The target is an antitoxin SocA-like Panacea domain-containing protein from Bacillota.

Target sequence: MTASALEVAKWFIKNDLDNPRNKYDGNMKIQKLLYFAQLIHLALYGDVLFDDPILAYENGSVVEHVRQRYKNDNSEFVAEAKNANIVLTDEEQNTLILTAEIFGKLSASELSDLNHLHRGWREALERSKRNGFHYRENGVISMTSVKNHDLEKVKQMLKAHQSTKQINDNCEVINGTTFYYDPRELTITDEIISILESFRGTESAYSISLDENREIVIY

Starting nanobody, numbered sequentially along the chain: EVQLVESGGGLVQAGDSLRLSCTASGRTSSILNMAWFRQAPGKEREFVSVISKIVGITDYADSVRGRFSISADSAKNTVYLQMNSLKPEDTAVYYCAVSNSFDLKRARRENYINHWGQGTQVTVSS

This is the structural model for those sequences.
């Protein structure tokens, strides 16, 4: 079952990735995250994450239905997302977690700058401009063009991200939270991973160690 | 469902080389890492090597680093393990393994392995 762009957007909102949350900046960031999530899914699995068309606008890629919903029904849409039971396949969830890890801390402006480097976007934008007029409906970003010209850029970002995780022998990254430890003191076991997966905190990073009873302390 | 078929095991002498291969079939689109594990008689199964299917990054257990080389043919969903300078302590059943996690650290741990092959015997005589 292919996710809808609306469901993906709700996942981003539920995870507070539409920051700052306002009709312009939050919307712009959601639109770029939708674009990069689609490209990550293509890079990992060879298939689209969602079937909704992605249009090329001057400030980057846009899924119009989601843009209008966020702009016009912001409070309702945010409440809907926060209360949603979003059901995703394992592949879809993996894609969204990676999108959040790689792109979630970037501003809408930074994401727009990255999107502007992509040939698929530029070609679609040019198709939308004919004889001095803008026909945005003609500016659908071609997934074939993306596969041929832009996907390698996303694979290089995935490679950099995977390399960073591999180098950090003194930490575990779980659900976007980083847990530092001394590997001479603590060996990461399946039980420890389960504890970390259930941990709910407000910080982006923590330390783990053993107390005098050899039980895990997260601080 | 994913099925993994290993081949290339056998009996060799210390110092020899051997090449293992493993082909994944079925619903392989979810596979992000392909790995080799091994289990010597009377010991727990241990990690040997892993390769990222999409981006090609590799990692190795310290006991084999510099002697073993992992590679993949992503178009064929096939992973290879080139084992050089074999030692009697390399004697084990070698298992092909796959993980749906993008994280290479997780693919080193048995509980993050989604599918296992049947194993192929490698015996290194003195």
């Amino acid at each position: 079952m292919t996710a809808s762009a609306l469901e993906v957007a709700k996942w981003f909102i539920k995870n507070d990735l539409d920051n700052p949350r306002n009709k312009y900046d939050g919307n712009m960031k959601i639109q770029k995250l939708l674009y990069f999530a689609q490209l990550i899914h293509l890079a990992l699995y060879g298939d689209v994450l969602f079937d909704d068309p992605i249009l090329a606008y001057e400030n980057g890629s846009v899924v119009e239905h989601v843009r209008q919903r966020y702009k016009n029904d912001n409070s309702e849409f945010v409440a809907e997302a926060k209360n949603a039971n979003i059901v995703l396949t394992d592949e879809e969830q993996n894609t969204l977690i990676l999108t959040a890890e790689i792109f979630g801390k970037l501003s809408a402006s930074e994401l727009s700058d990255l999107n502007h480097l992509h040939r698929g976007w530029r070609e679609a934008l040019e198709r939308s401009k004919r004889n001095g007029f803008h026909y945005r409906e003609n500016g659908v970003i071609s997934m074939t063009s993306v596969k041929n010209h832009d996907l390698e850029k996303v694979k290089q970002m995935l490679k950099a991200h995977q390399s960073t995780k591999q180098i950090n022998d003194n930490c575990e990254v779980i659900n976007g939270t980083t847990f530092y430890y001394d590997p001479r003191e603590l060996t990461i076991t399946d039980e420890i991973i389960s504890i970390l997966e259930s941990f709910r905190g407000t910080e982006s990073a923590y330390s783990i160690s053993l107390d005098e009873n050899r039980e895990i302390v997260i601080y | 469902e994913v099925q993994l078929v290993e081949s290339g095991g056998g009996l060799v002498q210390a110092g020899d080389s051997l090449r293992l291969s493993c082909t994944a079939s079925g619903r392989t689109s979810s596979i992000l890492n392909m790995a080799w594990f091994r289990q010597a008689p009377g010991k727990e199964r241990e990690f040997v090597s892993v390769i990222s299917k999409i981006v090609g990054i590799t990692d190795y257990a310290d006991s084999v680093r510099g002697r073993f080389s992992i590679s993949a043919d992503s178009a064929k969903n096939t992973v290879y393990l080139q084992m050089n300078s074999l030692k009697p302590e390399d004697t084990a059943v070698y298992y092909c393994a796959v993980s749906n996690s993008f994280d290479l650290k997780r693919a080193r741990r048995e509980n993050y392995i989604n599918h296992w092959g049947q194993g192929t015997q490698v015996t290194v005589s003195s």

All structures and binding effects described here were computed, and none was measured.

The first step combined L32G in the nanobody's CDR1 with K105R in CDR3. L32 had rested against the target's L44 and Y45, while K105 touched Q166 and hydrogen-bonded to the backbone of N168 and C171. With both mutations, predicted affinity fell sharply. No reliable binding mode emerged. Glycine gives up a hydrophobic contact and arginine reshapes a hydrogen-bond donor, so either could have been responsible.

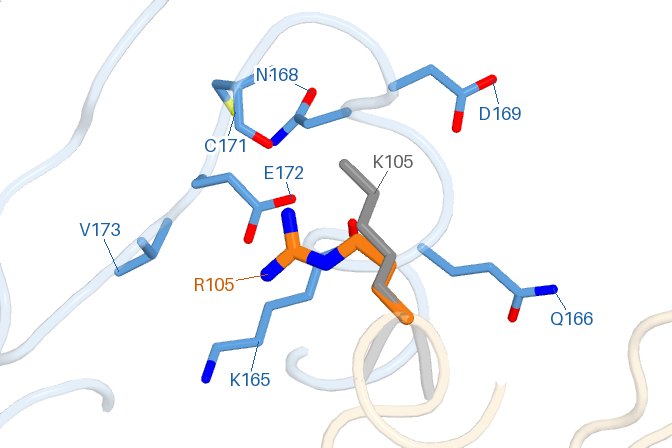
K105R laid onto the earlier pose near target Q166, N168 and C171, with the old side chain gray, the new one orange and target residues blue. Throughout, dashed lines are the polar contacts of just the one model drawn; the text counts only contacts that most of the models share.

The next step, K105H, changed only that backbone-binding lysine. Once it was made, the modelled interaction weakened. The binder's placement became uncertain, perhaps because a short, mostly neutral histidine could not reach the same backbone groups.

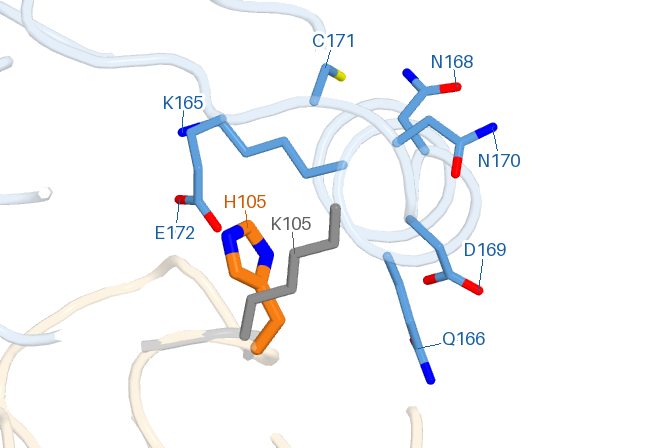
K105H laid onto the earlier pose near target Q166, N168 and C171.

In CDR2, I54V shortened a side chain that lay against the target's L44 and K155. Tighter binding was computed, and this became the working design. V54 kept the L44 contact, and the binder's K105 now also touched target D169. Losing a methyl group may have eased a close fit against the target's helices while preserving hydrophobic character.

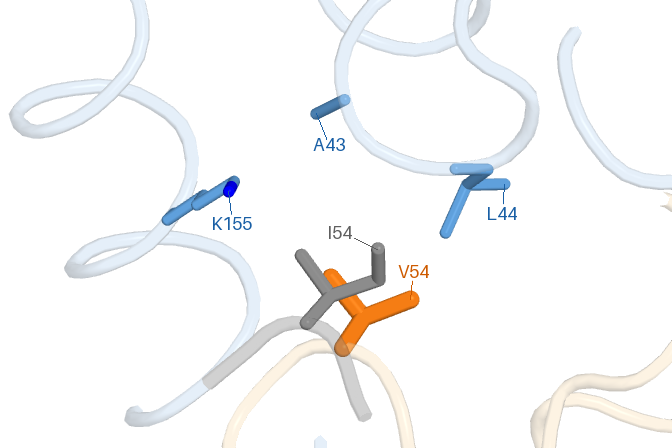
I54V beside target A43, L44 and K155.

V54W then put a large aromatic group in place of the valine touching target L44. Affinity was predicted to drop steeply. The complex had no dependable arrangement, suggesting that a site favoring valine over isoleucine had too little room for tryptophan.

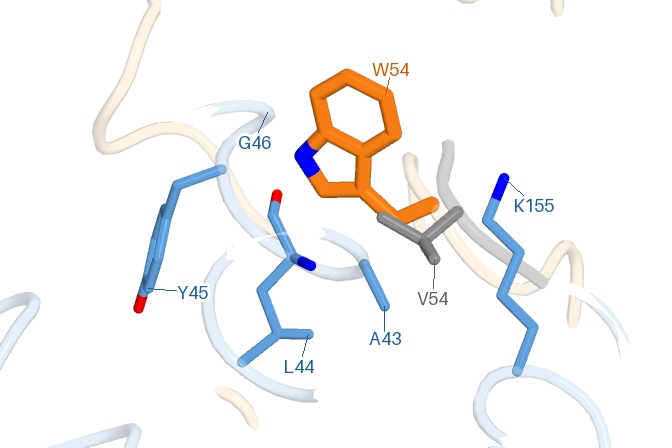
V54W beside target A43, L44, Y45 and K155.

Next door, V55N replaced a valine that sat against the target's L158 and K159. This left the modelled interaction badly undermined. No convincing pose was found. Asparagine is close to valine in size, but its polar amide probably suited neither the leucine nor the hydrocarbon stem of the lysine.

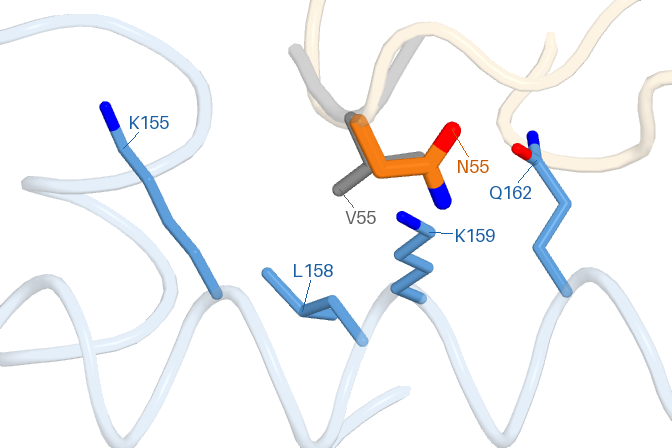
V55N laid onto the earlier pose near target L158 and K159.

S30Q lengthened a CDR1 residue whose hydroxyl hydrogen-bonded to target E91. The calculation gave much weaker binding. The binder could not be placed with confidence. Glutamine can also donate hydrogen bonds, but its longer reach may have spoiled the geometry.

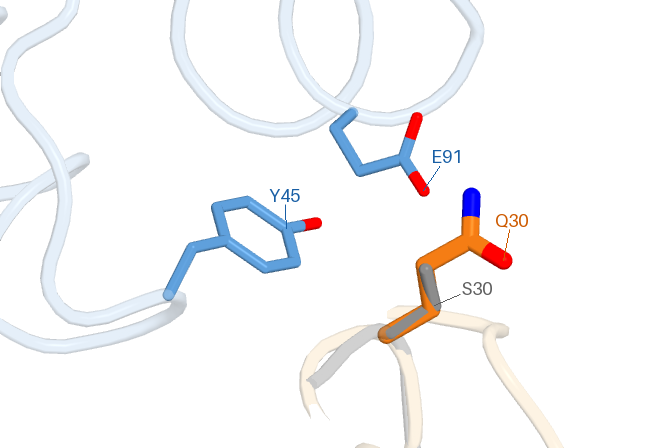
S30Q laid onto the earlier pose near target Y45 and E91.

V54R introduced a positive charge where valine met target L44. Predicted affinity decreased greatly. Without a trustworthy pose the cause was uncertain, but a long, charged side chain would plausibly fit poorly between that leucine and the target's similarly charged K155.

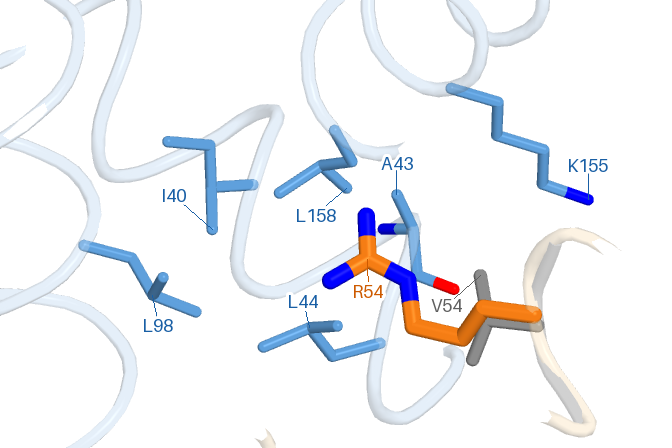
V54R laid onto the earlier pose near target L44, L98, K155 and L158.

V55Y exchanged the valine against target L158 and K159 for an aromatic residue. After this change, the interaction was expected to be weaker. The nanobody took up a different pose, with Y55 against target L117, H118, K153 and M157 and hydrogen-bonded to H118. The ring probably fitted the original site poorly, and its new contacts did not appear to compensate.

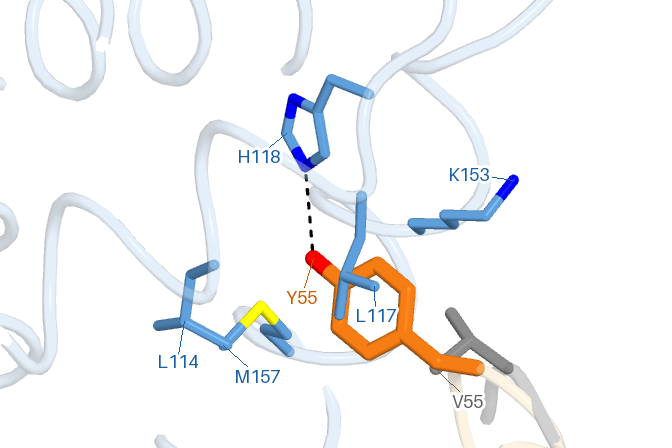
V55Y near target L117, H118, K153 and M157, with the old binder laid onto the new pose.

The following step paired V55L with N111G in CDR3. V55 had contacted the target's L158 and K159, whereas N111 only grazed D190. Stronger binding was computed for the pair, and both mutations entered the working design. In a shifted pose, L55 spanned target K155, L158 and K159, and G111 brushed I193 and E197. The binder's L104 gained a backbone hydrogen bond to Q162 and its Y112 bonded to the backbone of V173, although its S52 lost a bond to Q162. Leucine may have covered more nonpolar surface while glycine let CDR3 settle, but their contributions could not be separated.

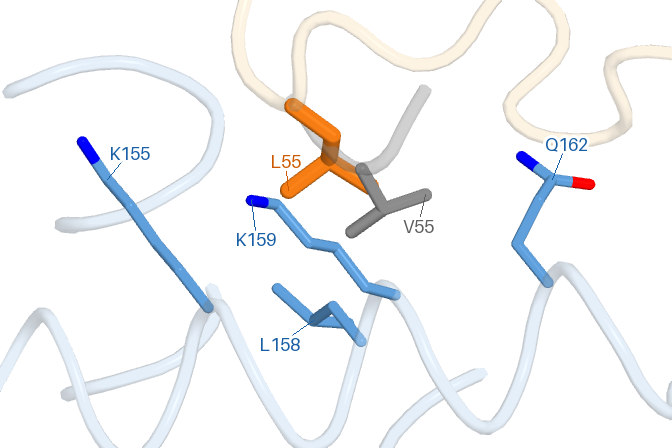
V55L beside target K155, L158 and K159.

V54F, L55F and N100D were then made together. V54 now touched target L44 and K155, L55 touched K155, L158 and K159, and the backbone of N100 in CDR3 hydrogen-bonded to N94. Predicted affinity fell far below that of the working design. No clear binding mode remained. Two adjacent rings may have crowded the site, consistent with the earlier aromatic mutations, though the added negative charge could also have mattered.

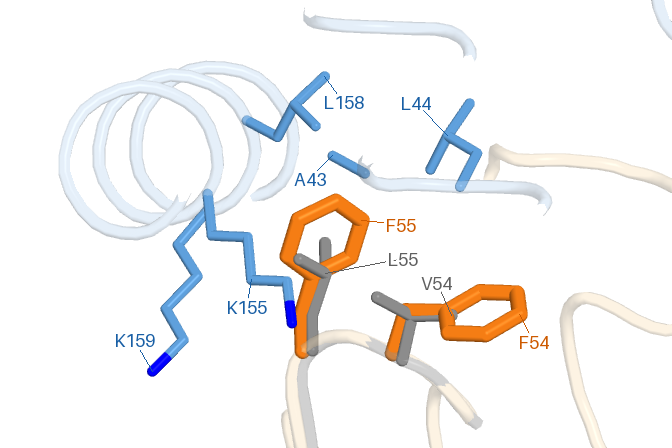
V54F and L55F laid onto the earlier pose near target L44, K155, L158 and K159.

L104I moved the branch point of a CDR3 side chain that lay on target Q162, to which its backbone also hydrogen-bonded. The modelled interaction stayed about as strong, and the mutation was not adopted. I104 retained the packing without the hydrogen bond, suggesting that either isomer could serve here.

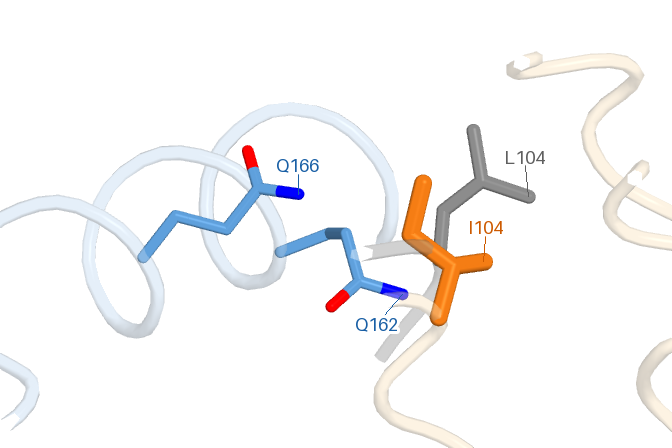
L104I beside target Q162 and Q166.

L55W enlarged the residue spanning target K155, L158 and K159. Far weaker binding was computed. The nanobody had no well-defined placement, and, as with tyrosine, the likely difficulty was a bulky ring at a site better suited to an aliphatic chain.

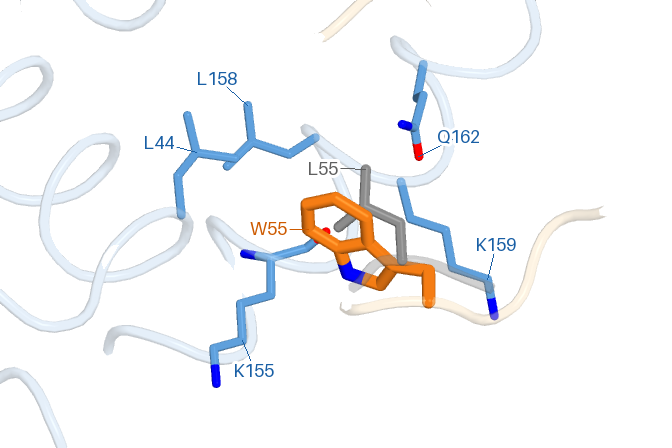
L55W beside target K155, L158 and K159.

Another step combined N100L, L104I and K105N in CDR3. N100 and L104 had made backbone hydrogen bonds to target N94 and Q162 respectively, with L104 also resting on Q162, while K105 no longer had a consistent partner. Affinity was predicted to rise, and all three were carried forward. The pose shifted, but both backbone bonds survived, and N105 bonded to the backbone of target K165 and touched I167. The binder's D103 and R109 gained hydrogen bonds to Q162 and Y181, while its S30 and F102 lost theirs to E91 and Q162. Asparagine may have re-engaged the target's loop. Since L104I alone had changed little, the gain probably involved the other mutations or the combination.

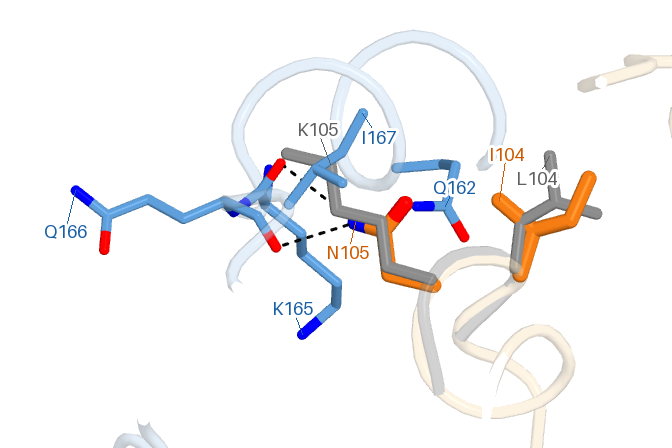
K105N and L104I near target Q162, K165 and I167, with the old binder laid onto the new pose.

S101R replaced a CDR3 serine that had no lasting contact with the target. Once it was in place, the modelled interaction strengthened, giving a new working design. R101 formed salt bridges with target D190 and E197, hydrogen-bonded to S194 and lay along I193. The binder's R109 also gained a salt bridge with D169, and its G111 made a backbone-to-backbone bond with D190. Arginine seemed well matched to this helix, offering a charged tip for the acids and a hydrocarbon stem for the isoleucine.

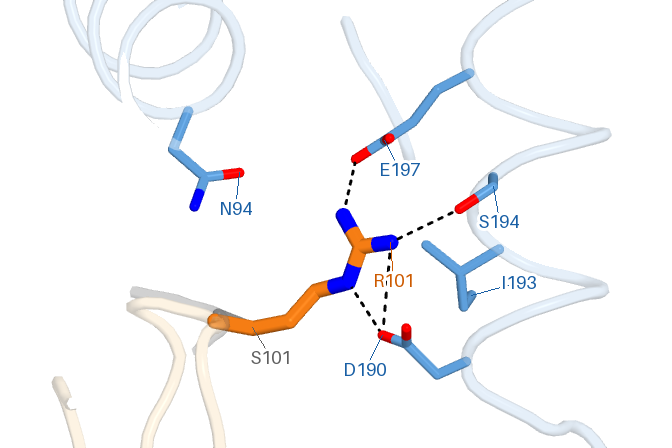
S101R beside target D190, I193, S194 and E197.

L32W, I104K and Y112R came next, in one step. L32 had leaned on target L44 and Y45, I104 had packed and hydrogen-bonded at Q162, and Y112 had bonded to E172 while covering I188 and I193. The computed result was much weaker binding. No credible pose was obtained. Added bulk at position 32 or charges replacing two packing side chains might explain this, but no single cause was isolated.

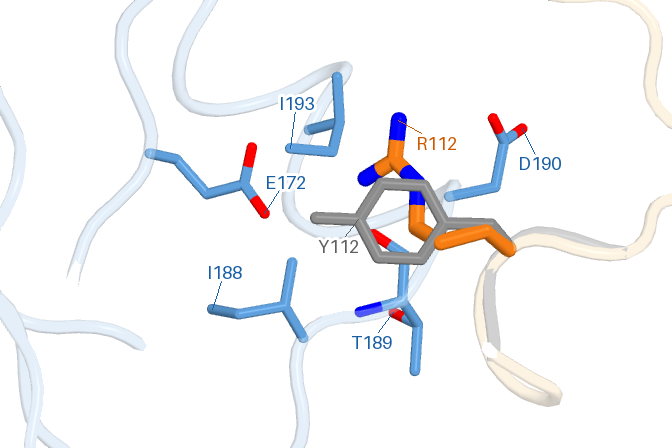
Y112R laid onto the earlier pose near target E172, I188 and I193.

N105G and G111N moved a glycine within CDR3. N105 had bonded to the backbone of target K165 and touched I167, and G111 had shared a backbone hydrogen bond with D190. With this exchange, predicted affinity dropped markedly. G105 scarcely reached I167, N111 met T187 instead, and both hydrogen bonds disappeared. The binder's D103, R106 and N114 also lost contacts, although F102 regained its bond to Q162. The loop probably depended on the asparagine's amide, the glycine's conformational freedom, or both.

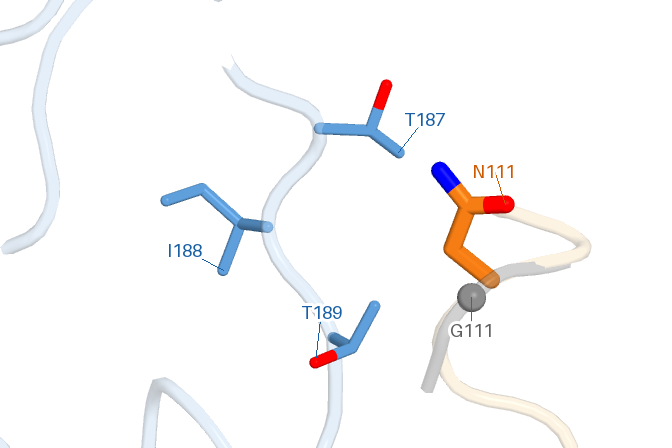
G111N beside target T187, I188 and T189.

The best design overall was the one reached with S101R, carrying I54V, V55L, N100L, S101R, L104I, K105N and N111G. It had a confidently modelled interface and was predicted to bind far better than the starting nanobody.

Final sequence: EVQLVESGGGLVQAGDSLRLSCTASGRTSSILNMAWFRQAPGKEREFVSVISKVLGITDYADSVRGRFSISADSAKNTVYLQMNSLKPEDTAVYYCAVSLRFDINRARREGYINHWGQGTQVTVSS

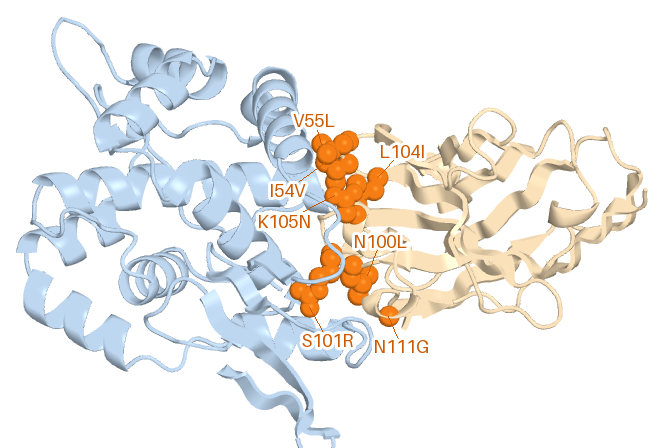
The final complex, with the target pale blue, the binder pale orange and side chains that differ from the start as orange spheres.

For this target, the predictions favored compact hydrophobic contacts on one side of the interface and charged, hydrogen-bonding contacts on the other. The binder's L32, V54, L55 and F102 covered the helical surface around target L44, Y45, L98, K155, L158 and K159. Valine was the preferred residue tested at 54, and a modest aliphatic chain suited 55. Every variant placing an aromatic residue at either position was predicted to bind less well, as were those with arginine at 54, asparagine at 55 or glutamine at 30.

In CDR3, the predictions favored arginine at 101 facing target D190 and E197, alongside the binder's R106 and R109 at E172 and D169 and its Y112 over I188 and I193. Leucine or isoleucine served at 104, against target Q162. Asparagine at 105 and glycine at 111 were supported only in combinations, but both made hydrogen bonds to the target's backbone, and the models argued against swapping them.